The target was a DUF2529 domain-containing protein from Bacillaceae, with the sequence: MLKIFLTQLTGVYKKIEQDEQDTIEDAARLLAQALAAKGQVYIHGFKEMEGIVAQAINGPEPLKGMKKLYSGQYMVQAEQRDRAIIFARSATEKEAVALAESLRGQHVPFVAVSQGVTAEEEGKPNLAEIADVHIDIKATRGLVPNEDGTRSGLPTLAAALFAYQGIILAVDEILREYEEE

The starting binder was a 126-residue nanobody: QVQLVESGGALVQPGGSLRLSCAASGFTVRFYDMRWYRQAPGKEREWVAAIGAFFGRTTYEDSVKGRFTISRDDARNTVYLQMNSLKPEDTAVYYCAAVDPLLLISRGRLSRVLHWGQGTQVTVSS

Here is the predicted structure of the unmutated complex.
Amino acid sequence: MLKIFLTQLTGVYKKIEQDEQDTIEDAARLLAQALAAKGQVYIHGFKEMEGIVAQAINGPEPLKGMKKLYSGQYMVQAEQRDRAIIFARSATEKEAVALAESLRGQHVPFVAVSQGVTAEEEGKPNLAEIADVHIDIKATRGLVPNEDGTRSGLPTLAAALFAYQGIILAVDEILREYEEE
Amino acid sequence: QVQLVESGGALVQPGGSLRLSCAASGFTVRFYDMRWYRQAPGKEREWVAAIGAFFGRTTYEDSVKGRFTISRDDARNTVYLQMNSLKPEDTAVYYCAAVDPLLLISRGRLSRVLHWGQGTQVTVSS
């Protein structure tokens, strides 16, 4: 059971690395714009994606200048030099789309990380169309089949955390090299 | 003083190959997005290829994809353009350019080039 999950999750990670490496670099460049200008990167995650916020803010490798987008129920007032990154399970999740529309209306450039847009979701408002950079986490269903035909081990948080860590490693590299010049 | 110097331009027959070099001084090419542009007589300068500052991501204009390869030698502070299967429409002056590395590569052309080279002439003629 764990071996099946390991093999399938490794496949998800490889698809992200293979298909999303360029968008991860673009995401890192966008966030680095804020940090190089001594601005803030505001982070938010919906549902299970709150786990990424905990890693970003309270983890062992915090990125200087990264802050929560919300204080309680109130969204922080972003400045022109600031950027945002938001995490959602699906590209059409209503609360995430509403936040994305709000950030766009305030002219805050942002990265969105979520499942990609499915065929059934085409034509609906979605994060891939609204965000300045969108990263597909390549994870749409549970990775382990059960005997009753259902599936368990939905890897959305694990896949999003992999993407998050890739973005942060890239930001660190960009800022280190940018400042060396 | 910042300088970009292109070399390697020549007269070549259709189907031939050339390798252009862009030697930089006064700055380190690794820290910039480096691009090749070309300008045919009577036409506007157009983007050809780019190599990204941080991770070496390459992108190409559709008409040269598969025939041209951009590369970078950090030790020699030099950018190259390998041009294969050359066609008469590739005839142009080729320019090397340095660009701000925080611009998004996926959004295509630079809004502002920081430094231009002087150009090297490539002529493809039978």

The site lay mainly on two helical stretches of the target, Asp22 to Ala36 and Ala170 to Glu180. It was largely acidic, but included the basic Arg29 and the hydrophobic Ile174 and Tyr178. The nanobody met it with all three complementarity-determining regions (CDRs). All structures and outcomes described here were computed and have not been verified by experiment. Each mutant was compared with its parent sequence, the best design up to that point.

Mutating isoleucine 105 to proline in CDR3 was a probable large impairment. Ile105 had rested against target Arg29, and the mutant could not be placed reliably on the target. Proline restricts the backbone and lacks an amide hydrogen, so it may have distorted the loop.

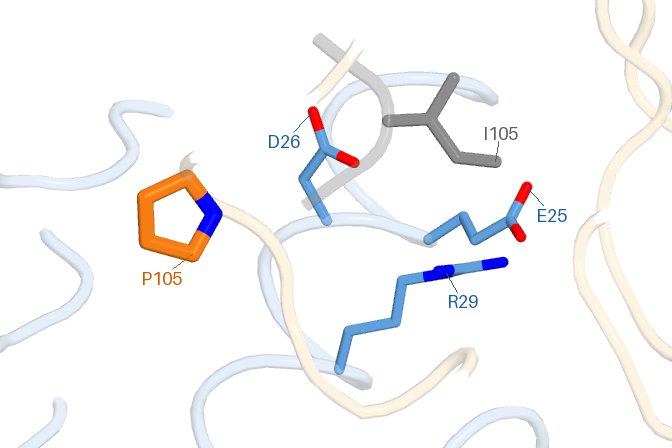
Isoleucine 105 (gray) to proline (orange), overlaid on the parent pose, with target Glu25, Asp26 and Arg29 in blue. These views use one predicted model apiece and draw its polar contacts as dashes; the text follows the consensus of the predictions, so the two can differ.

With phenylalanine 31 changed to lysine in CDR1, predicted binding far surpassed that of the parent sequence. Packing against target Glu181 gave way to a hydrogen bond with the backbone of target Glu180, and binder Phe54 gained contact with target Tyr178. A flexible, positive side chain plausibly suited this acidic end of the target better than an aromatic ring. The mutation was carried forward.

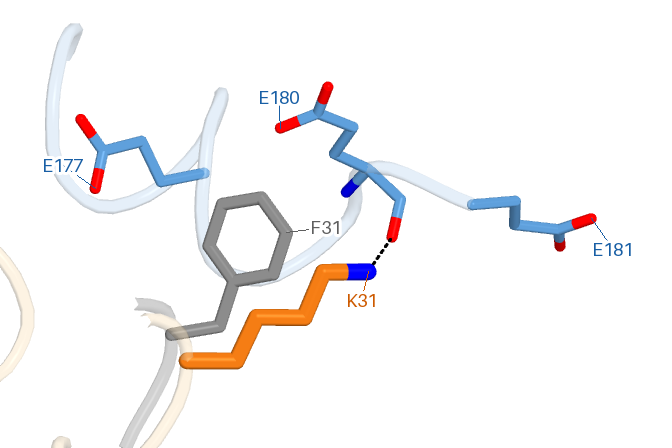
Phenylalanine 31 to lysine, with target Glu177, Glu180 and Glu181.

Under the mutations aspartate 33 to serine in CDR1 and leucine 102 to valine in CDR3, modelled affinity fell sharply. Asp33 had formed a salt bridge with target Arg29, while Leu102 had lain against target Ala32, Gln33 and Tyr178. No dependable pose emerged, which could reflect the lost charge, the shorter hydrophobic side chain or both.

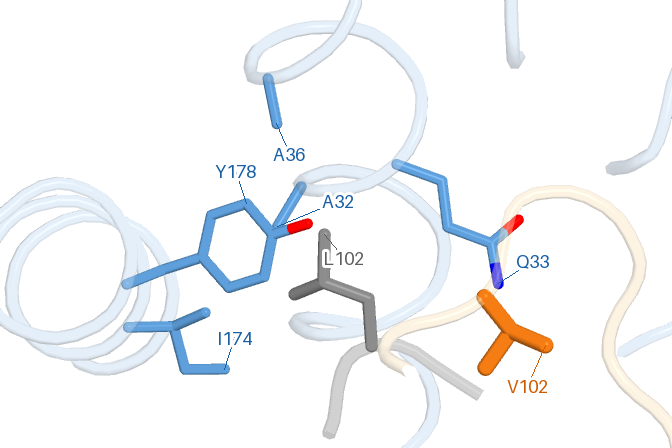
Leucine 102 to valine, overlaid on the parent pose, with target Ala32, Gln33 and Tyr178.

The mutant combining valine 99 to threonine and glycine 108 to valine was estimated to have higher affinity than the parent sequence. Neither CDR3 position touched the target steadily before or after, and the loop lost interactions with target Asp26, Leu30 and Asp132, so the contacts did not explain the gain. Both mutations were kept.

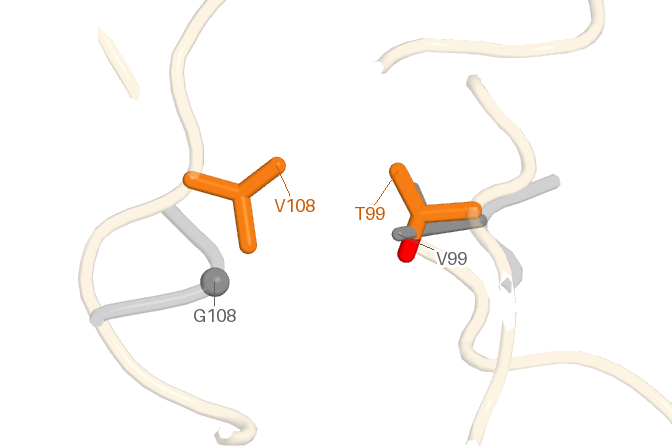
Valine 99 to threonine and glycine 108 to valine, with no target residue close enough to draw.

Changing leucine 102 to methionine and leucine 104 to serine was a probable major setback. Met102 kept the backbone hydrogen bond to target Gln33 but traded packing on that residue for target Ile174. Ser104 lost the leucine's contacts with target Asp26 and Val133, and CDR2 also lost some packing. Neither mutation could be blamed alone.

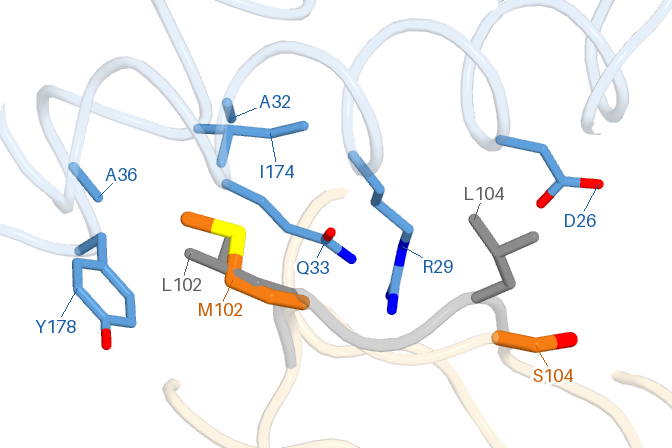
Leucine 102 to methionine and leucine 104 to serine, with target Asp26, Gln33, Ile174 and Tyr178.

With phenylalanine 54 changed to methionine in CDR2, computed binding trailed that of the parent sequence. The ring had spanned target Arg29, Ile174, Glu177 and Tyr178, whereas methionine reached only Glu177, suggesting that a broad aromatic surface fitted better between the helices. Binder Arg57 also came near the like charge of target Arg29. New salt bridges from binder Lys31 to target Glu177 and Glu180 did not compensate.

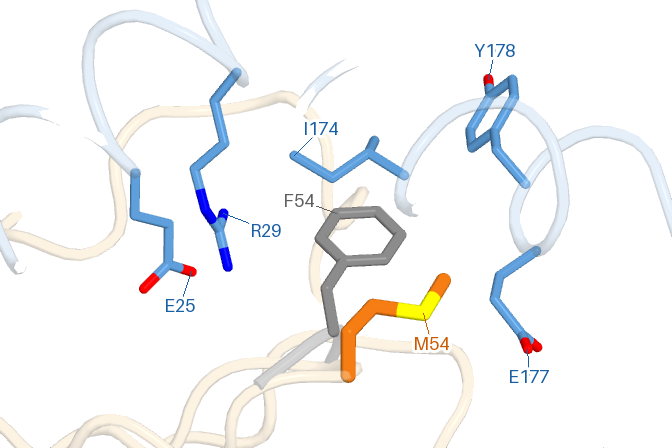
Phenylalanine 54 to methionine, with target Arg29, Ile174, Glu177 and Tyr178.

Under phenylalanine 55 to isoleucine and leucine 102 to arginine, expected affinity dropped steeply. Phe55, in CDR2, had covered target Glu25, Ala170, Glu173 and Ile174, and the mutant's placement was uncertain. Removing that ring and bringing a charge into the largely nonpolar surroundings of binder position 102 were both plausible causes.

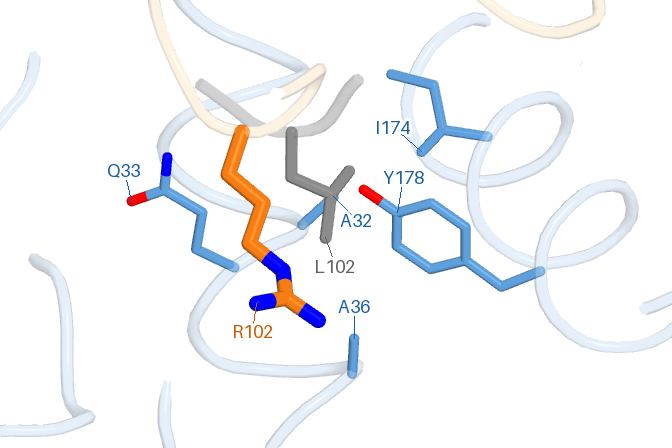
Leucine 102 to arginine, with target Ala32, Gln33, Ala36 and Tyr178.

For leucine 104 to asparagine with arginine 112 to aspartate, both in CDR3, affinity was estimated to be higher than that of the parent sequence. Leu104 had packed against target Asp26 and Val133, but Asn104 only grazed Asp26, and position 112 made no lasting contact in either form. A polar residue may have suited the acidic surroundings, although the contacts gave no clear explanation. Both mutations were carried forward.

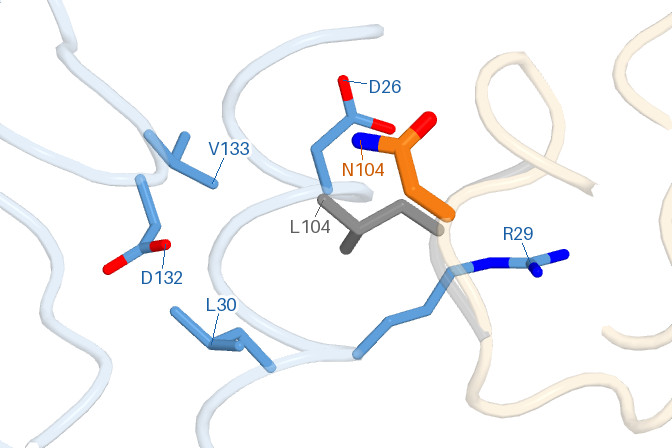
Leucine 104 to asparagine, with target Asp26, Leu30 and Val133.

Mutating arginine 57 to phenylalanine in CDR2 and leucine 103 to glutamine in CDR3 was a probable severe impairment. Phe57 lay against target Gln21 and Glu25 but could not replace the arginine's salt bridges to target Asp22 and Asp26. Gln103 retained the backbone hydrogen bond to target Arg29, and CDR3 gained hydrogen bonds to Asp26, leaving the lost salt bridges as the likelier cause.

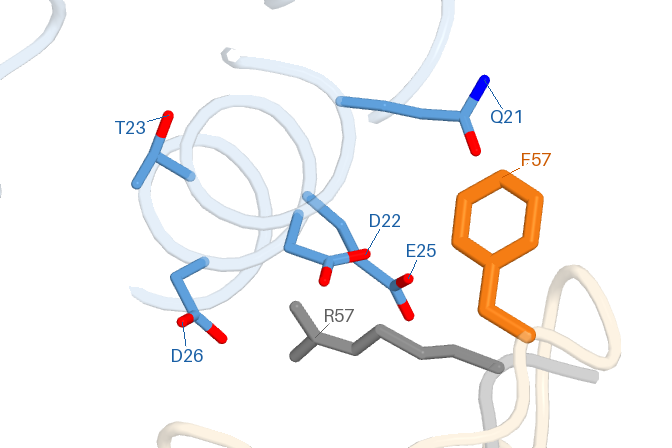
Arginine 57 to phenylalanine, with target Gln21, Asp22, Glu25 and Asp26.

With aspartate 100 to tryptophan and leucine 103 to tryptophan, predicted binding fell far behind that of the parent sequence. Asp100 had only brushed target Tyr178, while the Leu103 backbone had bonded to target Arg29. No reliable complex was obtained, perhaps because CDR3 could not accommodate the added bulk.

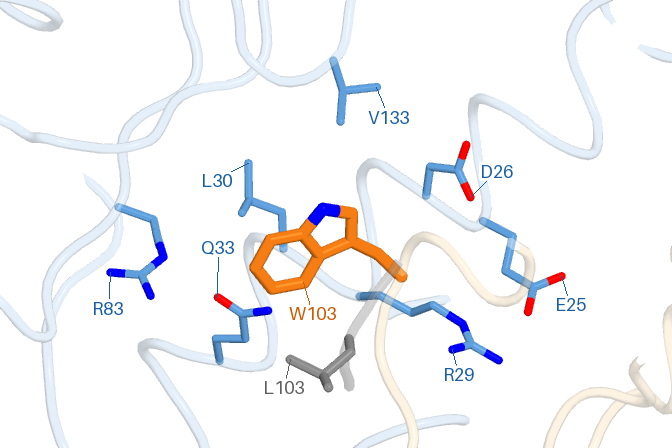
Leucine 103 to tryptophan, overlaid on the parent pose, with target Asp26, Arg29, Leu30 and Gln33.

Under asparagine 104 to proline and serine 106 to arginine, modelled affinity went down. Position 104 exchanged a marginal contact with target Asp26 for one with target Arg29, and position 106 had no stable partner in either form. These small shifts did not account for the loss, though proline may have constrained the loop.

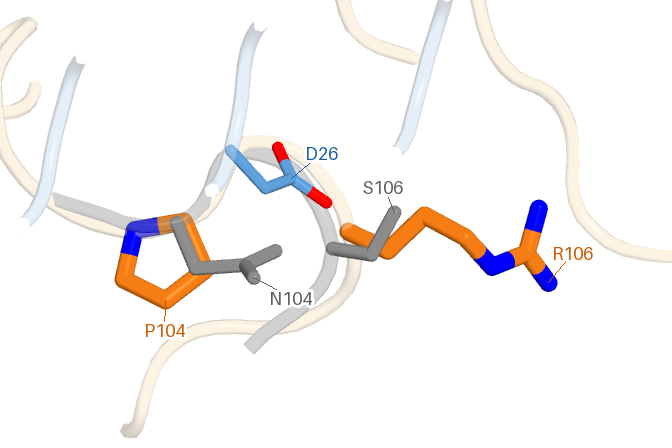
Asparagine 104 to proline and serine 106 to arginine, with target Asp26.

The affinity of the aspartate 33 to threonine mutant was estimated to be far lower than that of the parent sequence. Target Arg29 lost both its salt bridge to this position and its hydrogen bond to the backbone of binder Leu103, contacting binder Ala53 and Ile105 instead. This single mutation suggested that the aspartate both paired with the arginine and held it in place for CDR3.

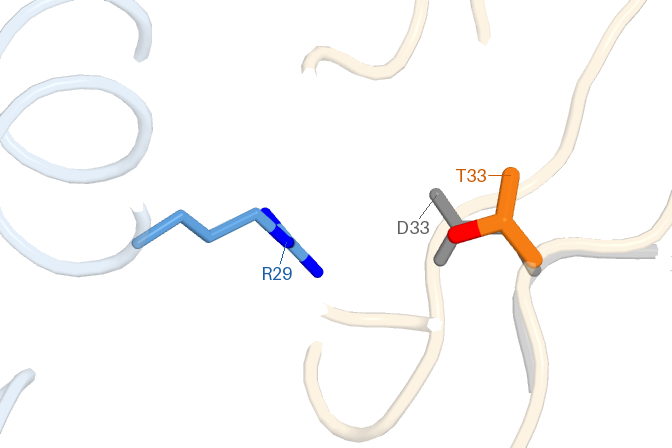
Aspartate 33 to threonine, with target Arg29.

Combining aspartate 33 to proline with asparagine 104 to glutamate was a probable heavy loss. The mutant had no trustworthy pose. Proline removed the charged partner of target Arg29, and glutamate may have been repelled by target Asp26, which Asn104 had lightly touched.

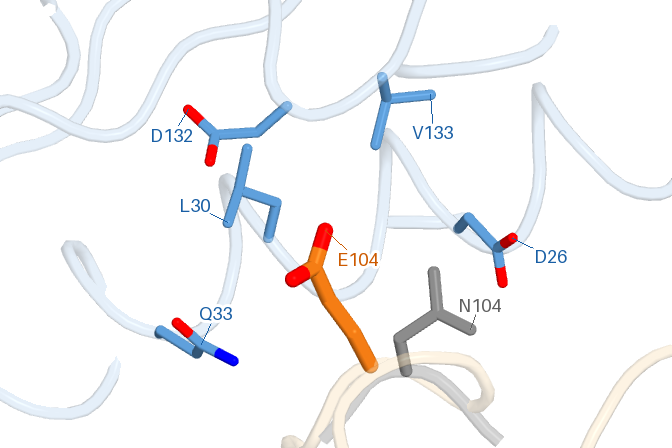
Asparagine 104 to glutamate, with target Asp26, Leu30 and Asp132.

With phenylalanine 54 to leucine and leucine 103 to glutamine, computed binding trailed that of the parent sequence. Leu54 still met target Ile174 and Glu177 but exchanged Tyr178 for Glu173, and binder Arg57 lost its salt bridge to target Asp22. Gln103 again preserved the backbone bond to target Arg29, which pointed tentatively to the missing ring.

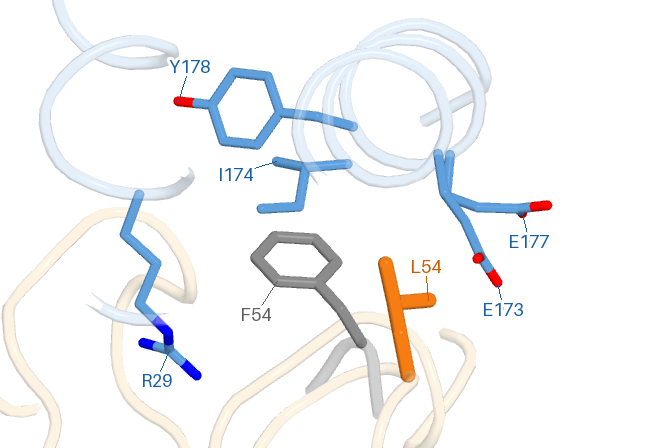
Phenylalanine 54 to leucine, with target Glu173, Ile174, Glu177 and Tyr178.

Under threonine 99 to isoleucine and asparagine 104 to leucine, expected affinity declined. Position 99 still had no steady contact, while the restored leucine packed against target Asp26, Leu30 and Val133. Other contacts formed with target Asp26 and Arg29, although binder Leu102 lost target Ala32. The added packing thus brought no net benefit, and the cause remained unclear.

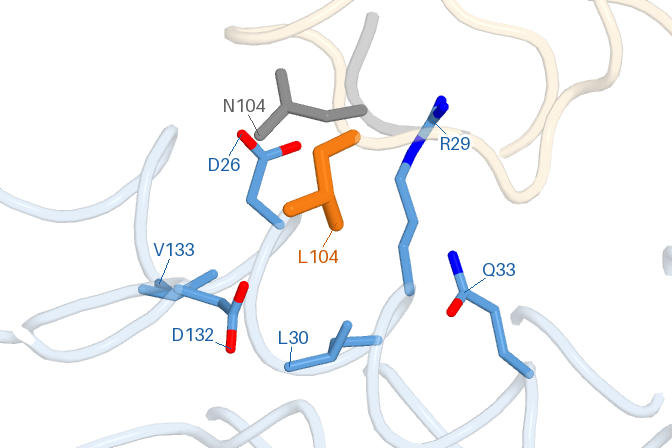
Asparagine 104 to leucine, with target Asp26, Leu30 and Val133.

For phenylalanine 55 to tyrosine with leucine 102 to tyrosine, estimated affinity was much lower than that of the parent sequence. Tyr55 formed a hydrogen bond to target Glu173 but lost target Ala170 and Ile174, whereas Tyr102 kept the leucine's contacts and added Ile174. The hydroxyl may have drawn residue 55 off its hydrophobic patch, though extra bulk at 102 could also have contributed.

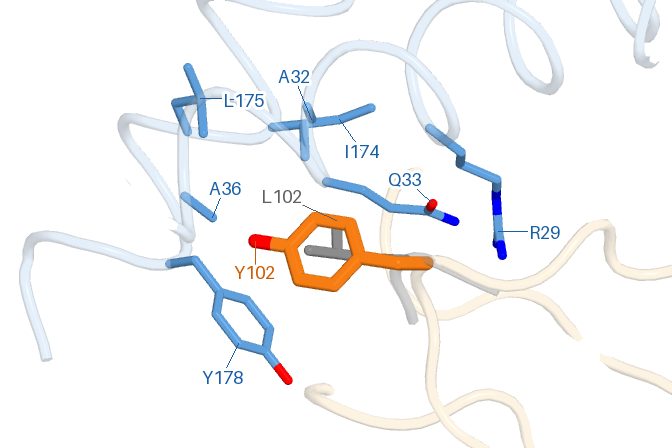
Leucine 102 to tyrosine, with target Ala32, Gln33, Ile174 and Tyr178.

Changing alanine 53 to leucine and phenylalanine 54 to serine was a probable large impairment. Leu53 packed against target Glu177, which alanine had scarcely reached, but Ser54 made only glancing contacts and binder Phe55 lost target Ile174. Bulk at the neighbouring position apparently could not replace the ring.

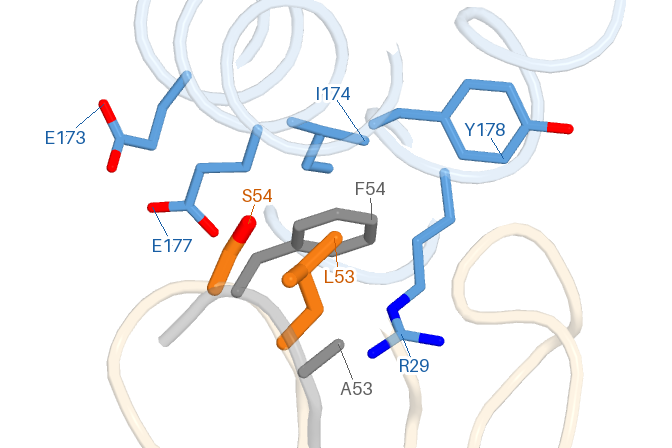
Alanine 53 to leucine and phenylalanine 54 to serine, with target Arg29, Ile174, Glu177 and Tyr178.

With phenylalanine 54 to methionine and leucine 102 to glutamate, predicted binding lagged far behind that of the parent sequence. Both original residues had packed against target Tyr178, and the mutant could not be positioned with confidence. Met54 had already been unfavourable alone, and a carboxylate beside target Ala32 and Tyr178 probably added to the cost.

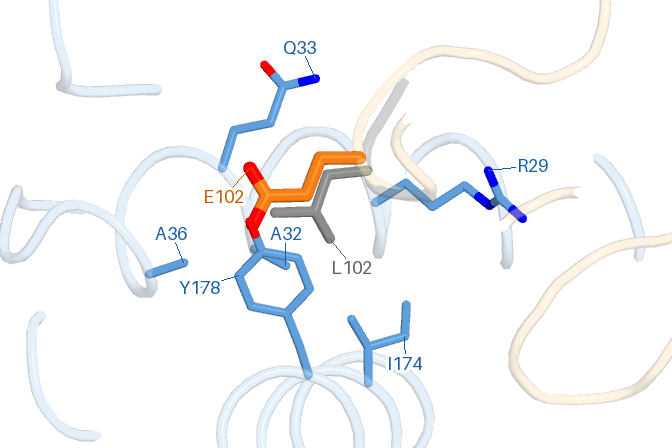
Leucine 102 to glutamate, overlaid on the parent pose, with target Ala32, Gln33 and Tyr178.

The best design overall carried Lys31, Thr99, Asn104, Val108 and Asp112, had a confidently modelled interface, and ranked far above the starting nanobody. Its sequence was: QVQLVESGGALVQPGGSLRLSCAASGFTVRKYDMRWYRQAPGKEREWVAAIGAFFGRTTYEDSVKGRFTISRDDARNTVYLQMNSLKPEDTAVYYCAATDPLLNISRVRLSDVLHWGQGTQVTVSS

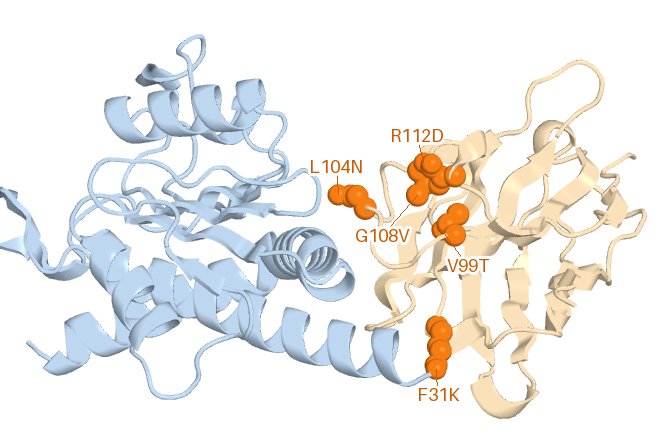
The final complex, with the target in pale blue, the binder in pale orange and the side chains that differ from the start as orange spheres.

Taken together, the predictions favoured a binder that matched the target's charges and covered its hydrophobic patch. Binder Asp33 paired with target Arg29, which also bonded to the backbone of binder Pro101 and Leu103. Binder Arg30 paired with target Glu177, and binder Arg57 with target Asp22 and Asp26. Phenylalanines at binder positions 54 and 55 and leucine at 102 supplied the packing around target Ala32, Ile174 and Tyr178, although 55, 57 and 102 were varied only in double mutants. Lysine was strongly preferred to phenylalanine at binder position 31, even though its hydrogen bond did not persist in the final complex. The other retained mutations were favoured only as pairs. The predictions argued against removing the binder's Asp33 or Arg57, replacing Phe54 or Phe55, putting a charge at 102, or introducing proline or tryptophan at the CDR3 positions tested.